# Side-chain choices in a minibinder against a tRNA-binding domain

The target is the tRNA-binding domain of methionine–tRNA ligase from Methanosarcina acetivorans: DFAKLDIRVGKVLFVEPVKKSRKLLRVEVDIGEEKPRQLVAGMASYYTSEELVGKYVVVLANLKPAKLCGVESNGMMLAADDGGAIVAALMPDKEIKPGSRIR

The starting design is a 74-residue minibinder: MSLIEQFIKELVEEGYIPDTEETKNDLRSAMENVMKFSSKGVQKMLARHIISMIAEDDKYVNPMMDIFERLLDQ

Structure prediction before any mutation:
Amino acid sequence: DFAKLDIRVGKVLFVEPVKKSRKLLRVEVDIGEEKPRQLVAGMASYYTSEELVGKYVVVLANLKPAKLCGVESNGMMLAADDGGAIVAALMPDKEIKPGSRIR
Amino acid sequence: MSLIEQFIKELVEEGYIPDTEETKNDLRSAMENVMKFSSKGVQKMLARHIISMIAEDDKYVNPMMDIFERLLDQ
Repeated sequence: DFAKLDIRVGKVLFVEPVKKSRKLLRVEVDIGEEKPRQLVAGMASYYTSEELVGKYVVVLANLKPAKLCGVESNGMMLAADDGGAIVAALMPDKEIKPGSRIR
Repeated sequence: MSLIEQFIKELVEEGYIPDTEETKNDLRSAMENVMKFSSKGVQKMLARHIISMIAEDDKYVNPMMDIFERLLDQ
């Protein structure tokens, strides 16, 4: 099952809070496709919009679109959590081309 | 009742998610994605991401996962 996951590096291009939610951010990310993907991420308590823009993150790209608080999400931004106190987005320690695959 | 519907029902009963149709429908759609994978390990990993976005309070994430794992293991 893990080998069937499509996991890529994405460059965050745009972030804004989701209106109806204290927890959700709407994120546009370049994962090497012709146009950016829109994701919804539960990171608002841990990151400001400004902290994420320009960052490279890890994206699970092979899910069907889903809606969360009226906003379509076409993937997941991967994060580590320590049991609910801290959530940290996964980021490569070096810059790498958007769309680079995780192996 | 499907696993997903029972999960939603129990989360509402416990007060872990808002009792609104929008939240329940959002969770239903997201969990349908999760349940397409055959590995319980993958399902648990993906469910935790969904749950962390939907939970009324972050302190509910672990108890919500406990419910999901119980239902998954039936």

The site on the target combines nonpolar residues, including Leu5, Val40, Leu68 and Met76, with charged ones such as Lys23 and Asp81. The binder meets these strands and loops with helices 2, 3 and 4 and their connecting loops. Every structure and effect described here is predicted, and none is measured.

Each round mutates the current lead, which is the best design so far and initially the starting sequence. Mutations always belong to the binder, and target residues are identified as such.

## Round 1: Glu22Asn and Phe37Met

Glu22, in helix 2, grazes target Lys20, Cys69 and Gly70, while the loop residue Phe37 rests on target Leu5 and Leu63. With Glu22Asn and Phe37Met, the binder is predicted to bind about as strongly, and the current lead stays.

Neither new residue holds a steady contact. Binder Leu46 shifts from target Met76 to Leu63, which may offset the loss of the ring.

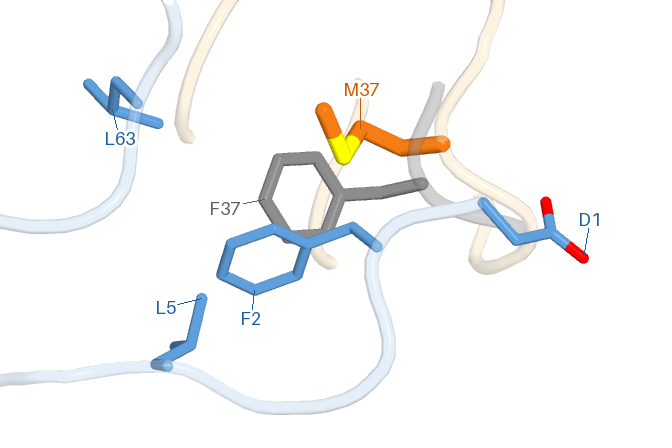
Phe37Met near target Leu5 and Leu63, with the old side chain gray, the new one orange and target residues blue. The close-ups each come from a single predicted structure, whose polar contacts are dashed; some don't hold up in repeat predictions, and the text doesn't count them.

## Round 2: Phe37Glu and Ile50Lys

Phe37Glu replaces the same ring, and Ile50Lys replaces a helix 3 residue lying against target Met76. Once both are in the sequence, predicted affinity is lower.

Glu37 has no steady partner, and Lys50 only brushes target Ala66. Charges probably suit these nonpolar surfaces poorly, though either mutation could be responsible.

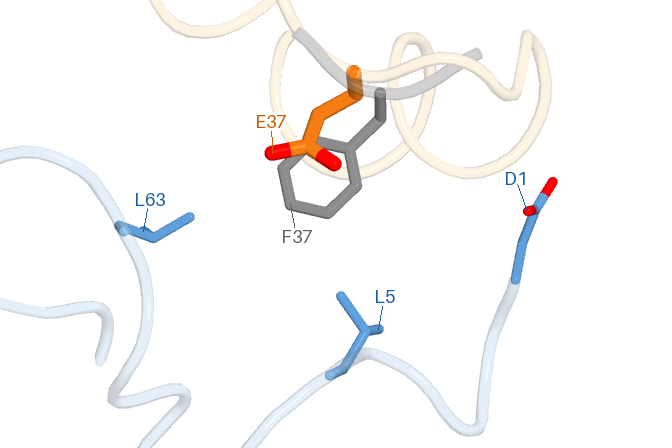
Phe37Glu beside target Asp1, Leu5 and Leu63.

## Round 3: Ser38Lys, Ser39Asn and Ser52Phe

The loop residues Ser38 and Ser39 hydrogen-bond to target Asp1, and Ser52, in helix 3, bonds through its backbone to target Lys23. Ser38Lys, Ser39Asn and Ser52Phe are evaluated together, and the prediction is favorable. All three enter the current lead.

The bonds to target Asp1 disappear. Phe52 keeps its backbone bond and adds packing against target Asp81, Gly84 and Val87. Burying the ring plausibly drives the gain, but this round does not isolate it.

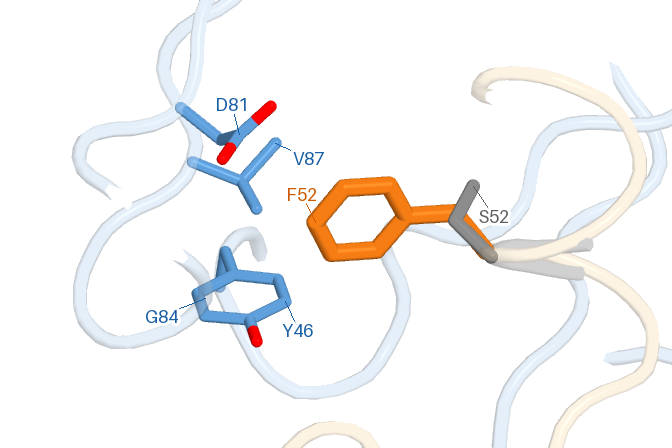
Ser52Phe among target Tyr46, Asp81, Gly84 and Val87.

## Round 4: Ile54Glu

Ile54, in helix 3, now only skims target Lys23 and Leu68. If the binder carries Ile54Glu, it is expected to bind less strongly.

Glutamate makes the same faint contacts, so these do not explain the loss.

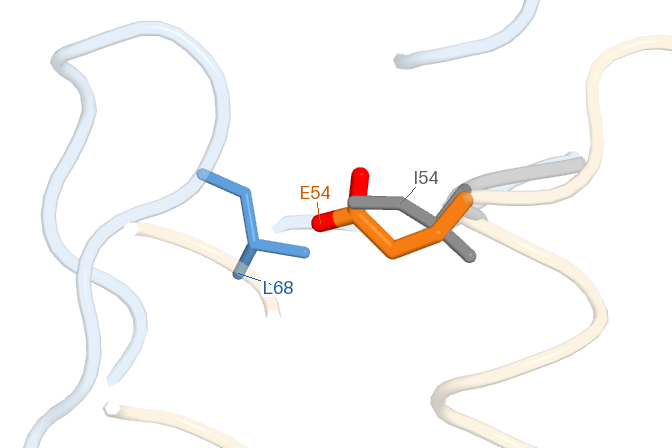
Ile54Glu next to target Leu68.

## Round 5: Asp26Trp

Asp26, in helix 2, lies against target Leu68 and hydrogen-bonds to the backbone of target Cys69. With Asp26Trp in place, computed affinity falls.

Tryptophan covers target Ala66, Lys67 and Leu68 but loses the hydrogen bond. Although binder Glu22 picks up bonds to the nearby target backbone, the new contacts apparently cannot replace a short, well-placed acceptor.

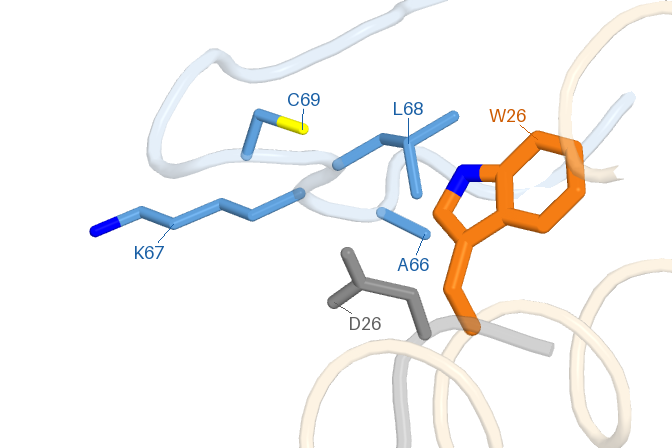
Asp26Trp along target Ala66, Lys67, Leu68 and Cys69.

## Round 6: Glu22Leu and Phe52Glu

Glu22 brushes target Cys69 and Gly70, while Phe52 sits against target Asp81, Gly84 and Val87. For Glu22Leu with Phe52Glu, the predicted effect on binding is strongly unfavorable.

Leu22 makes no lasting contact. Glu52 keeps the backbone bond but gives up the ring's packing and brings a negative charge close to target Asp81. Repulsion and lost burial are likely causes, though Leu22 may contribute.

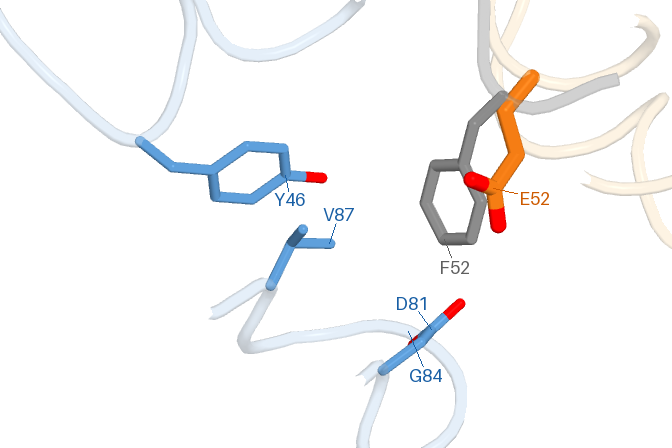
Phe52Glu near target Asp81, Gly84 and Val87.

## Round 7: Ile50Val and Ile51Met

In helix 3, Ile50 contacts target Met76, and Ile51 has no regular target partner. Given Ile50Val and Ile51Met, the binder is predicted to bind more strongly, and this variant becomes the current lead.

Val50 scarcely reaches target Met76, and Met51 remains without a partner. The contacts leave the gain unexplained.

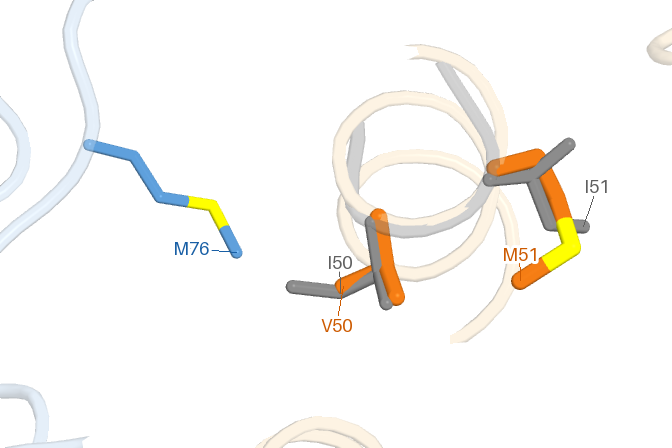
Ile50Val and Ile51Met with target Met76.

## Round 8: Phe37Asn, Phe52Trp and Ile54Tyr

Phe37 now meets target Phe2, Leu5 and Leu63, Phe52 covers its patch by target Val87, and Ile54 grazes target Lys23. Once Phe37Asn, Phe52Trp and Ile54Tyr are introduced, predicted affinity is far lower.

The binder cannot be placed reliably on the target, so no new contacts can be described and no single mutation blamed.

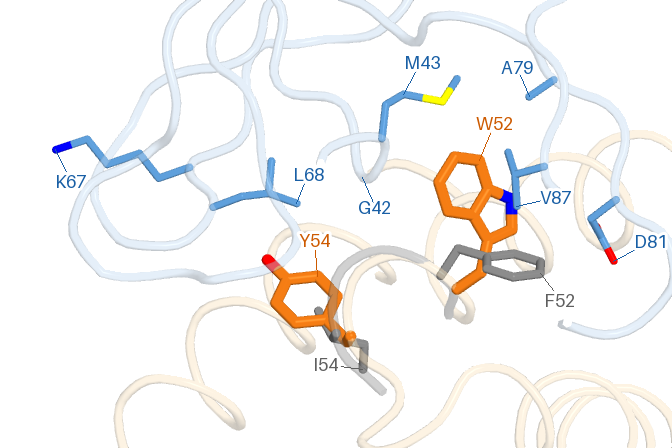
Phe52Trp and Ile54Tyr near target Leu68, Asp81 and Val87.

## Round 9: Asp58His

Asp58, in helix 4, forms a salt bridge with target Lys23 and a hydrogen bond with target Tyr46. Asp58His is assessed, and the computed verdict is unfavorable.

Histidine bonds to and lies against the tyrosine, but the salt bridge is gone, as is the backbone bond from binder Phe52 to target Lys23. The negative charge may hold that lysine in position.

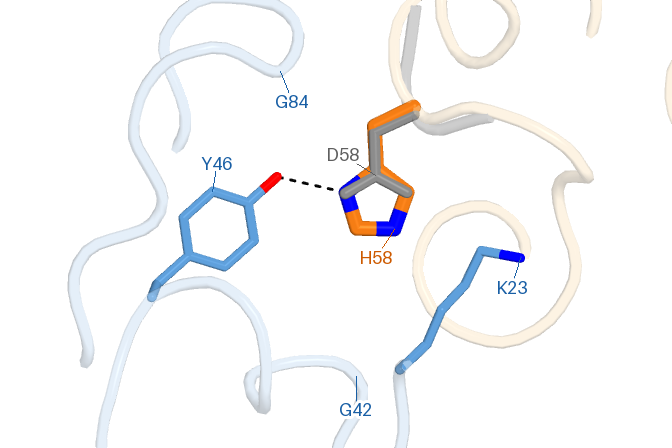
Asp58His beside target Lys23 and Tyr46.

## Round 10: Phe37Ile

Phe37Ile alone removes the ring that touches target Phe2, Leu5 and Leu63. So mutated, the binder is expected to bind less strongly.

Ile37 finds no steady contact, suggesting that a shorter, branched side chain cannot reach this patch. Methionine also lost these contacts in round 1, alongside Glu22Asn, without a net penalty, so reach may be only part of the reason.

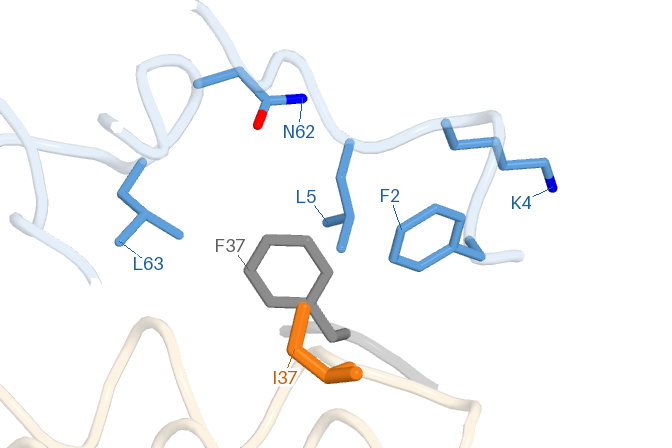
Phe37Ile near target Phe2, Leu5 and Leu63.

## Round 11: Asp26Tyr

Asp26 still touches target Leu68 and bonds to the backbone of target Cys69. Once Asp26Tyr is in the sequence, modelled affinity is lower.

Tyrosine rests on target Ala66 and Leu68 without that bond. Binder Glu22 again turns to the target backbone, giving up a salt bridge with target Lys20. As with tryptophan, aromatic packing seems a poor exchange for the aspartate's bond.

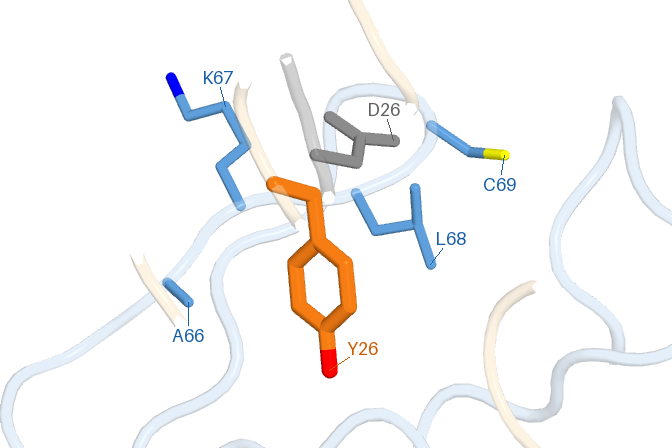
Asp26Tyr along target Ala66, Leu68 and Cys69.

## Round 12: Arg48Ala and His49Leu

In helix 3, Arg48 forms a salt bridge with target Asp81, and His49 leans on target Met76. Arg48Ala and His49Leu are evaluated as a pair, and the prediction is unfavorable.

Leu49 contacts target Met76 and Leu78, while Ala48 has no steady partner. The lost charge pair is a likely cost, although the two effects cannot be separated.

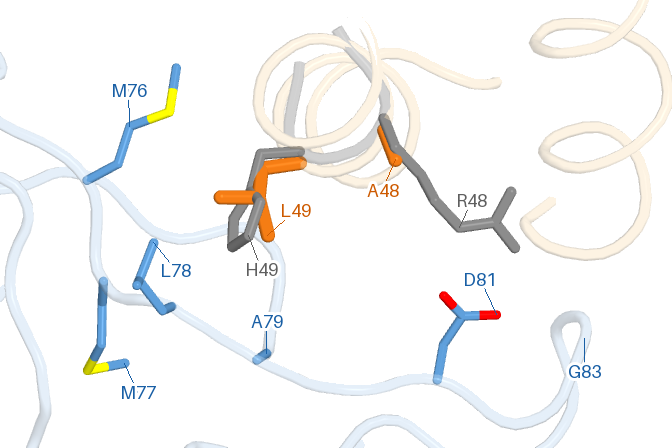
Arg48Ala and His49Leu near target Met76, Leu78 and Asp81.

## Round 13: Asp58Met

Asp58Met replaces the carboxylate that links target Lys23 and Tyr46. With this mutation, the binder is predicted to bind less strongly.

Methionine lies along the lysine but makes neither polar interaction, and binder Phe52 again loses its backbone bond. Two different replacements now point to the value of an acidic residue here.

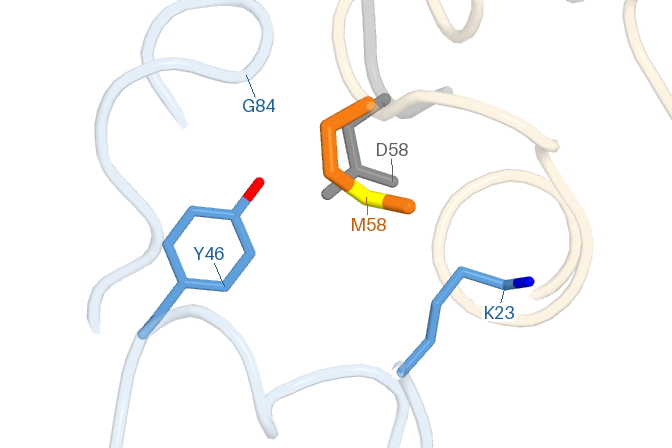
Asp58Met beside target Lys23, Tyr46 and Gly84.

## Round 14: Ser29Gly

Ser29, in helix 2, makes only glancing contact with target Ala66. With Ser29Gly in place, predicted affinity is higher, and the mutation joins the current lead.

Glycine has no steady contact, but binder Asn33 gains a hydrogen bond to the backbone of target Pro65. Removing the side chain may let the helix settle closer.

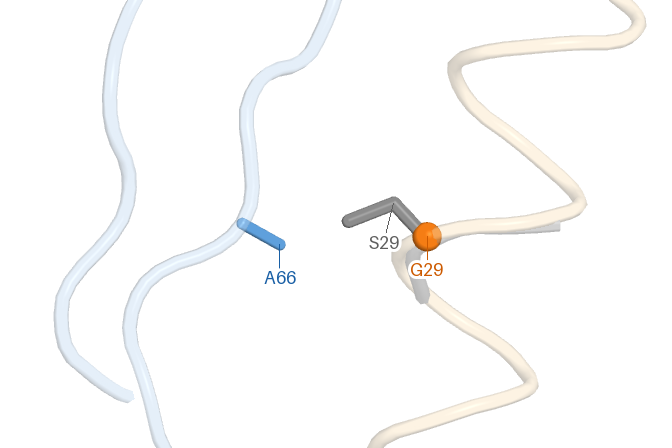
Ser29Gly opposite target Ala66.

## Round 15: Leu11Ser

Leu11, in helix 1, has no consistent contact with the target. Leu11Ser is assessed, and the computed effect is favorable, so it is carried forward.

Ser11 has no target partner either. Elsewhere, binder Met53 gains contact with target Ala41, binder Ile54 with target Leu68, and binder Asn62 with the backbone of target Gly83, while the bond to target Pro65 disappears. The effect is presumably indirect, perhaps a small shift among the helices.

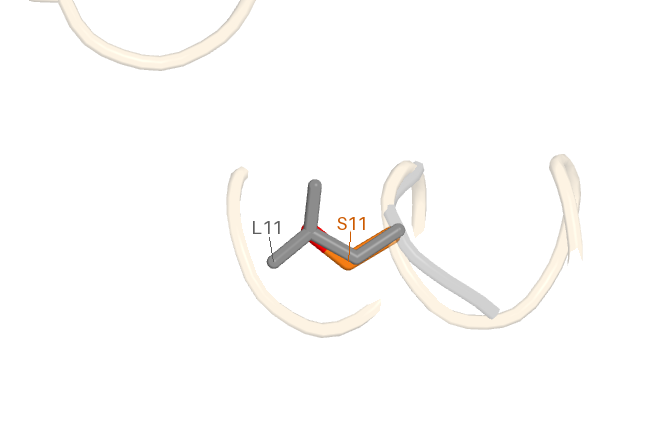
Leu11Ser, with no target residue close enough to draw.

## Round 16: Val42Pro

Val42, in helix 3, sits against target Leu5. If the binder carries Val42Pro, it is expected to bind far less strongly.

Proline contacts target Asp1 instead. Besides losing a nonpolar partner, it lacks an amide hydrogen and restricts the backbone, which may distort this central helix.

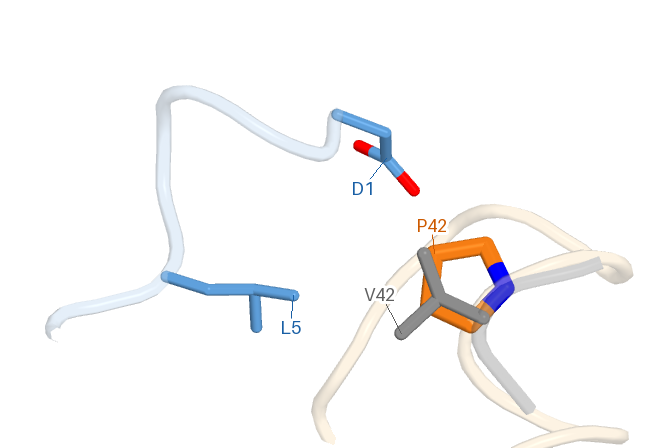
Val42Pro near target Asp1 and Leu5.

## Round 17: Arg48Asn and Met53Trp

Arg48 pairs with target Asp81, and Met53, also in helix 3, nestles among target Leu24, Val40, Ala41 and Leu68. Once Arg48Asn and Met53Trp are introduced, modelled affinity is lower.

Asn48 reduces the salt bridge to a hydrogen bond. Trp53 bonds to the backbone of target Val40 and reaches target Ala66 and Met76, but leaves target Leu24. Either the lost charge or the added bulk could be responsible.

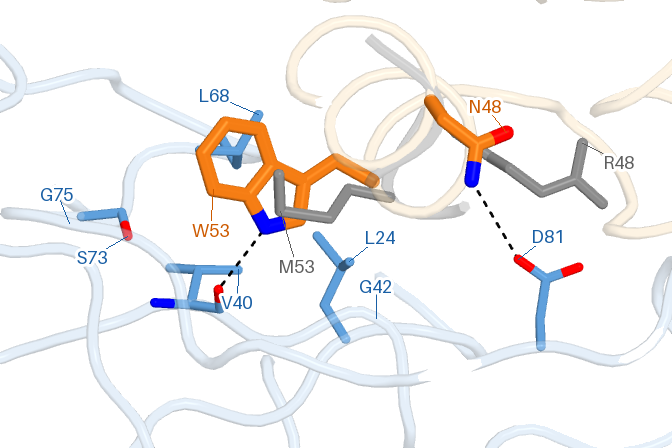
Arg48Asn and Met53Trp with target Leu24, Val40, Leu68 and Asp81.

## Round 18: Ala55Gln

The loop residue Ala55 bonds through its backbone to target Lys23. Ala55Gln is evaluated, and the prediction is unfavorable.

Glutamine keeps the same bond, so the contacts offer no explanation.

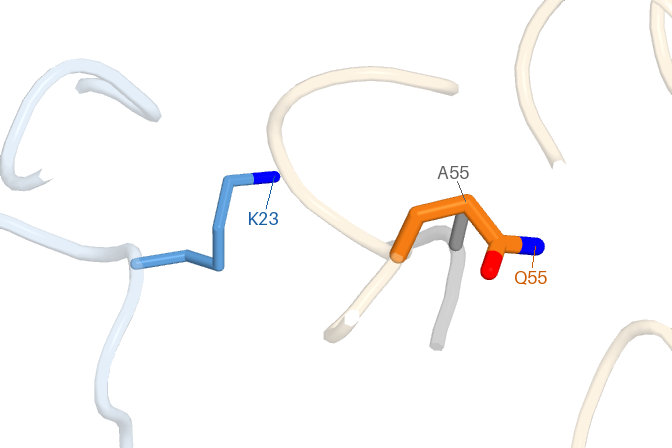
Ala55Gln beside target Lys23.

## Round 19: Phe52Leu and Met53Val

Phe52 lies against target Asp81 and Val87, and Met53 occupies its nonpolar cluster. With Phe52Leu and Met53Val, the binder is predicted to bind less strongly.

Leu52 retains only the backbone bond to target Lys23. Val53 touches target Leu24 and Leu68 but no longer Val40 or Ala41. Together, the smaller side chains probably leave the site underfilled.

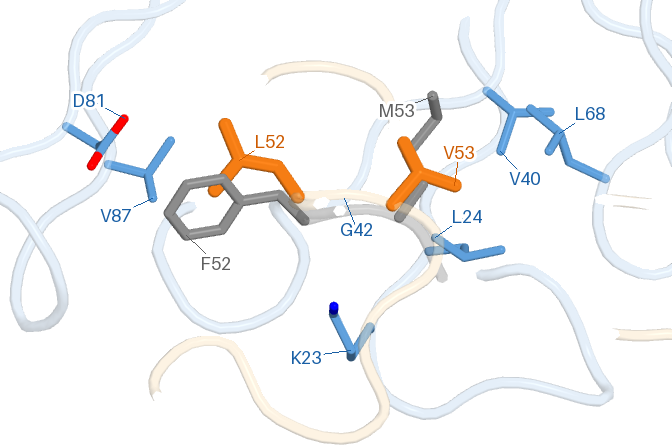
Phe52Leu and Met53Val among target Leu24, Val40, Leu68, Asp81 and Val87.

## The resulting design and the target's preferences

The best design overall is the lead from round 15: MSLIEQFIKESVEEGYIPDTEETKNDLRGAMENVMKFKNKGVQKMLARHVMFMIAEDDKYVNPMMDIFERLLDQ

It carries Leu11Ser, Ser29Gly, Ser38Lys, Ser39Asn, Ile50Val, Ile51Met and Ser52Phe. It is predicted to bind far better than the start, and its interface is modelled with confidence.

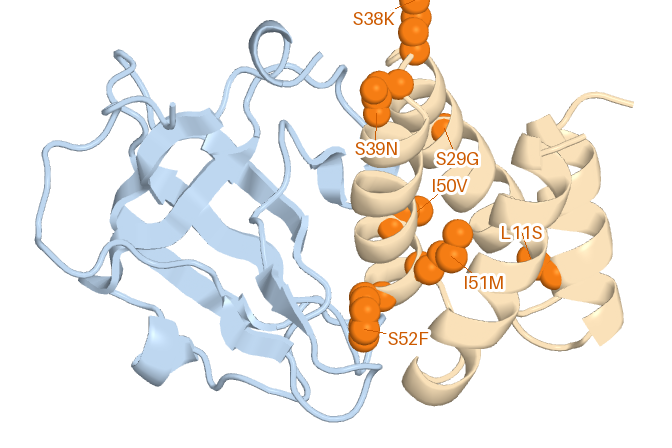
The final complex, with the target pale blue, the binder pale orange and side chains that differ from the start as orange spheres.

Helix 3 carries much of the interface. The predictions favor phenylalanine at binder position 52 against target Val87, a long, flexible methionine at 53 in the cluster around target Val40, and valine at 42 against target Leu5. Binder Phe37 adds nonpolar contact, though methionine is tolerated there alongside Glu22Asn.

Around this core, they favor matched polar groups: binder Asp58 for target Lys23 and Tyr46, binder Arg48 for target Asp81, and binder Asp26 for the backbone of target Cys69. Support for positions 48, 52 and 53 comes only from combined mutations. Binder Gly29, Ser11 and the Val50–Met51 pair are also favored, despite little direct contact.

The predictions argue against large aromatics at 26, isoleucine at 37, proline at 42, glutamate at 52 or 54, glutamine at 55, and losing the negative charge at 58. In these models, extra packing does not repay the loss of the polar interactions made by Asp26 or Asp58.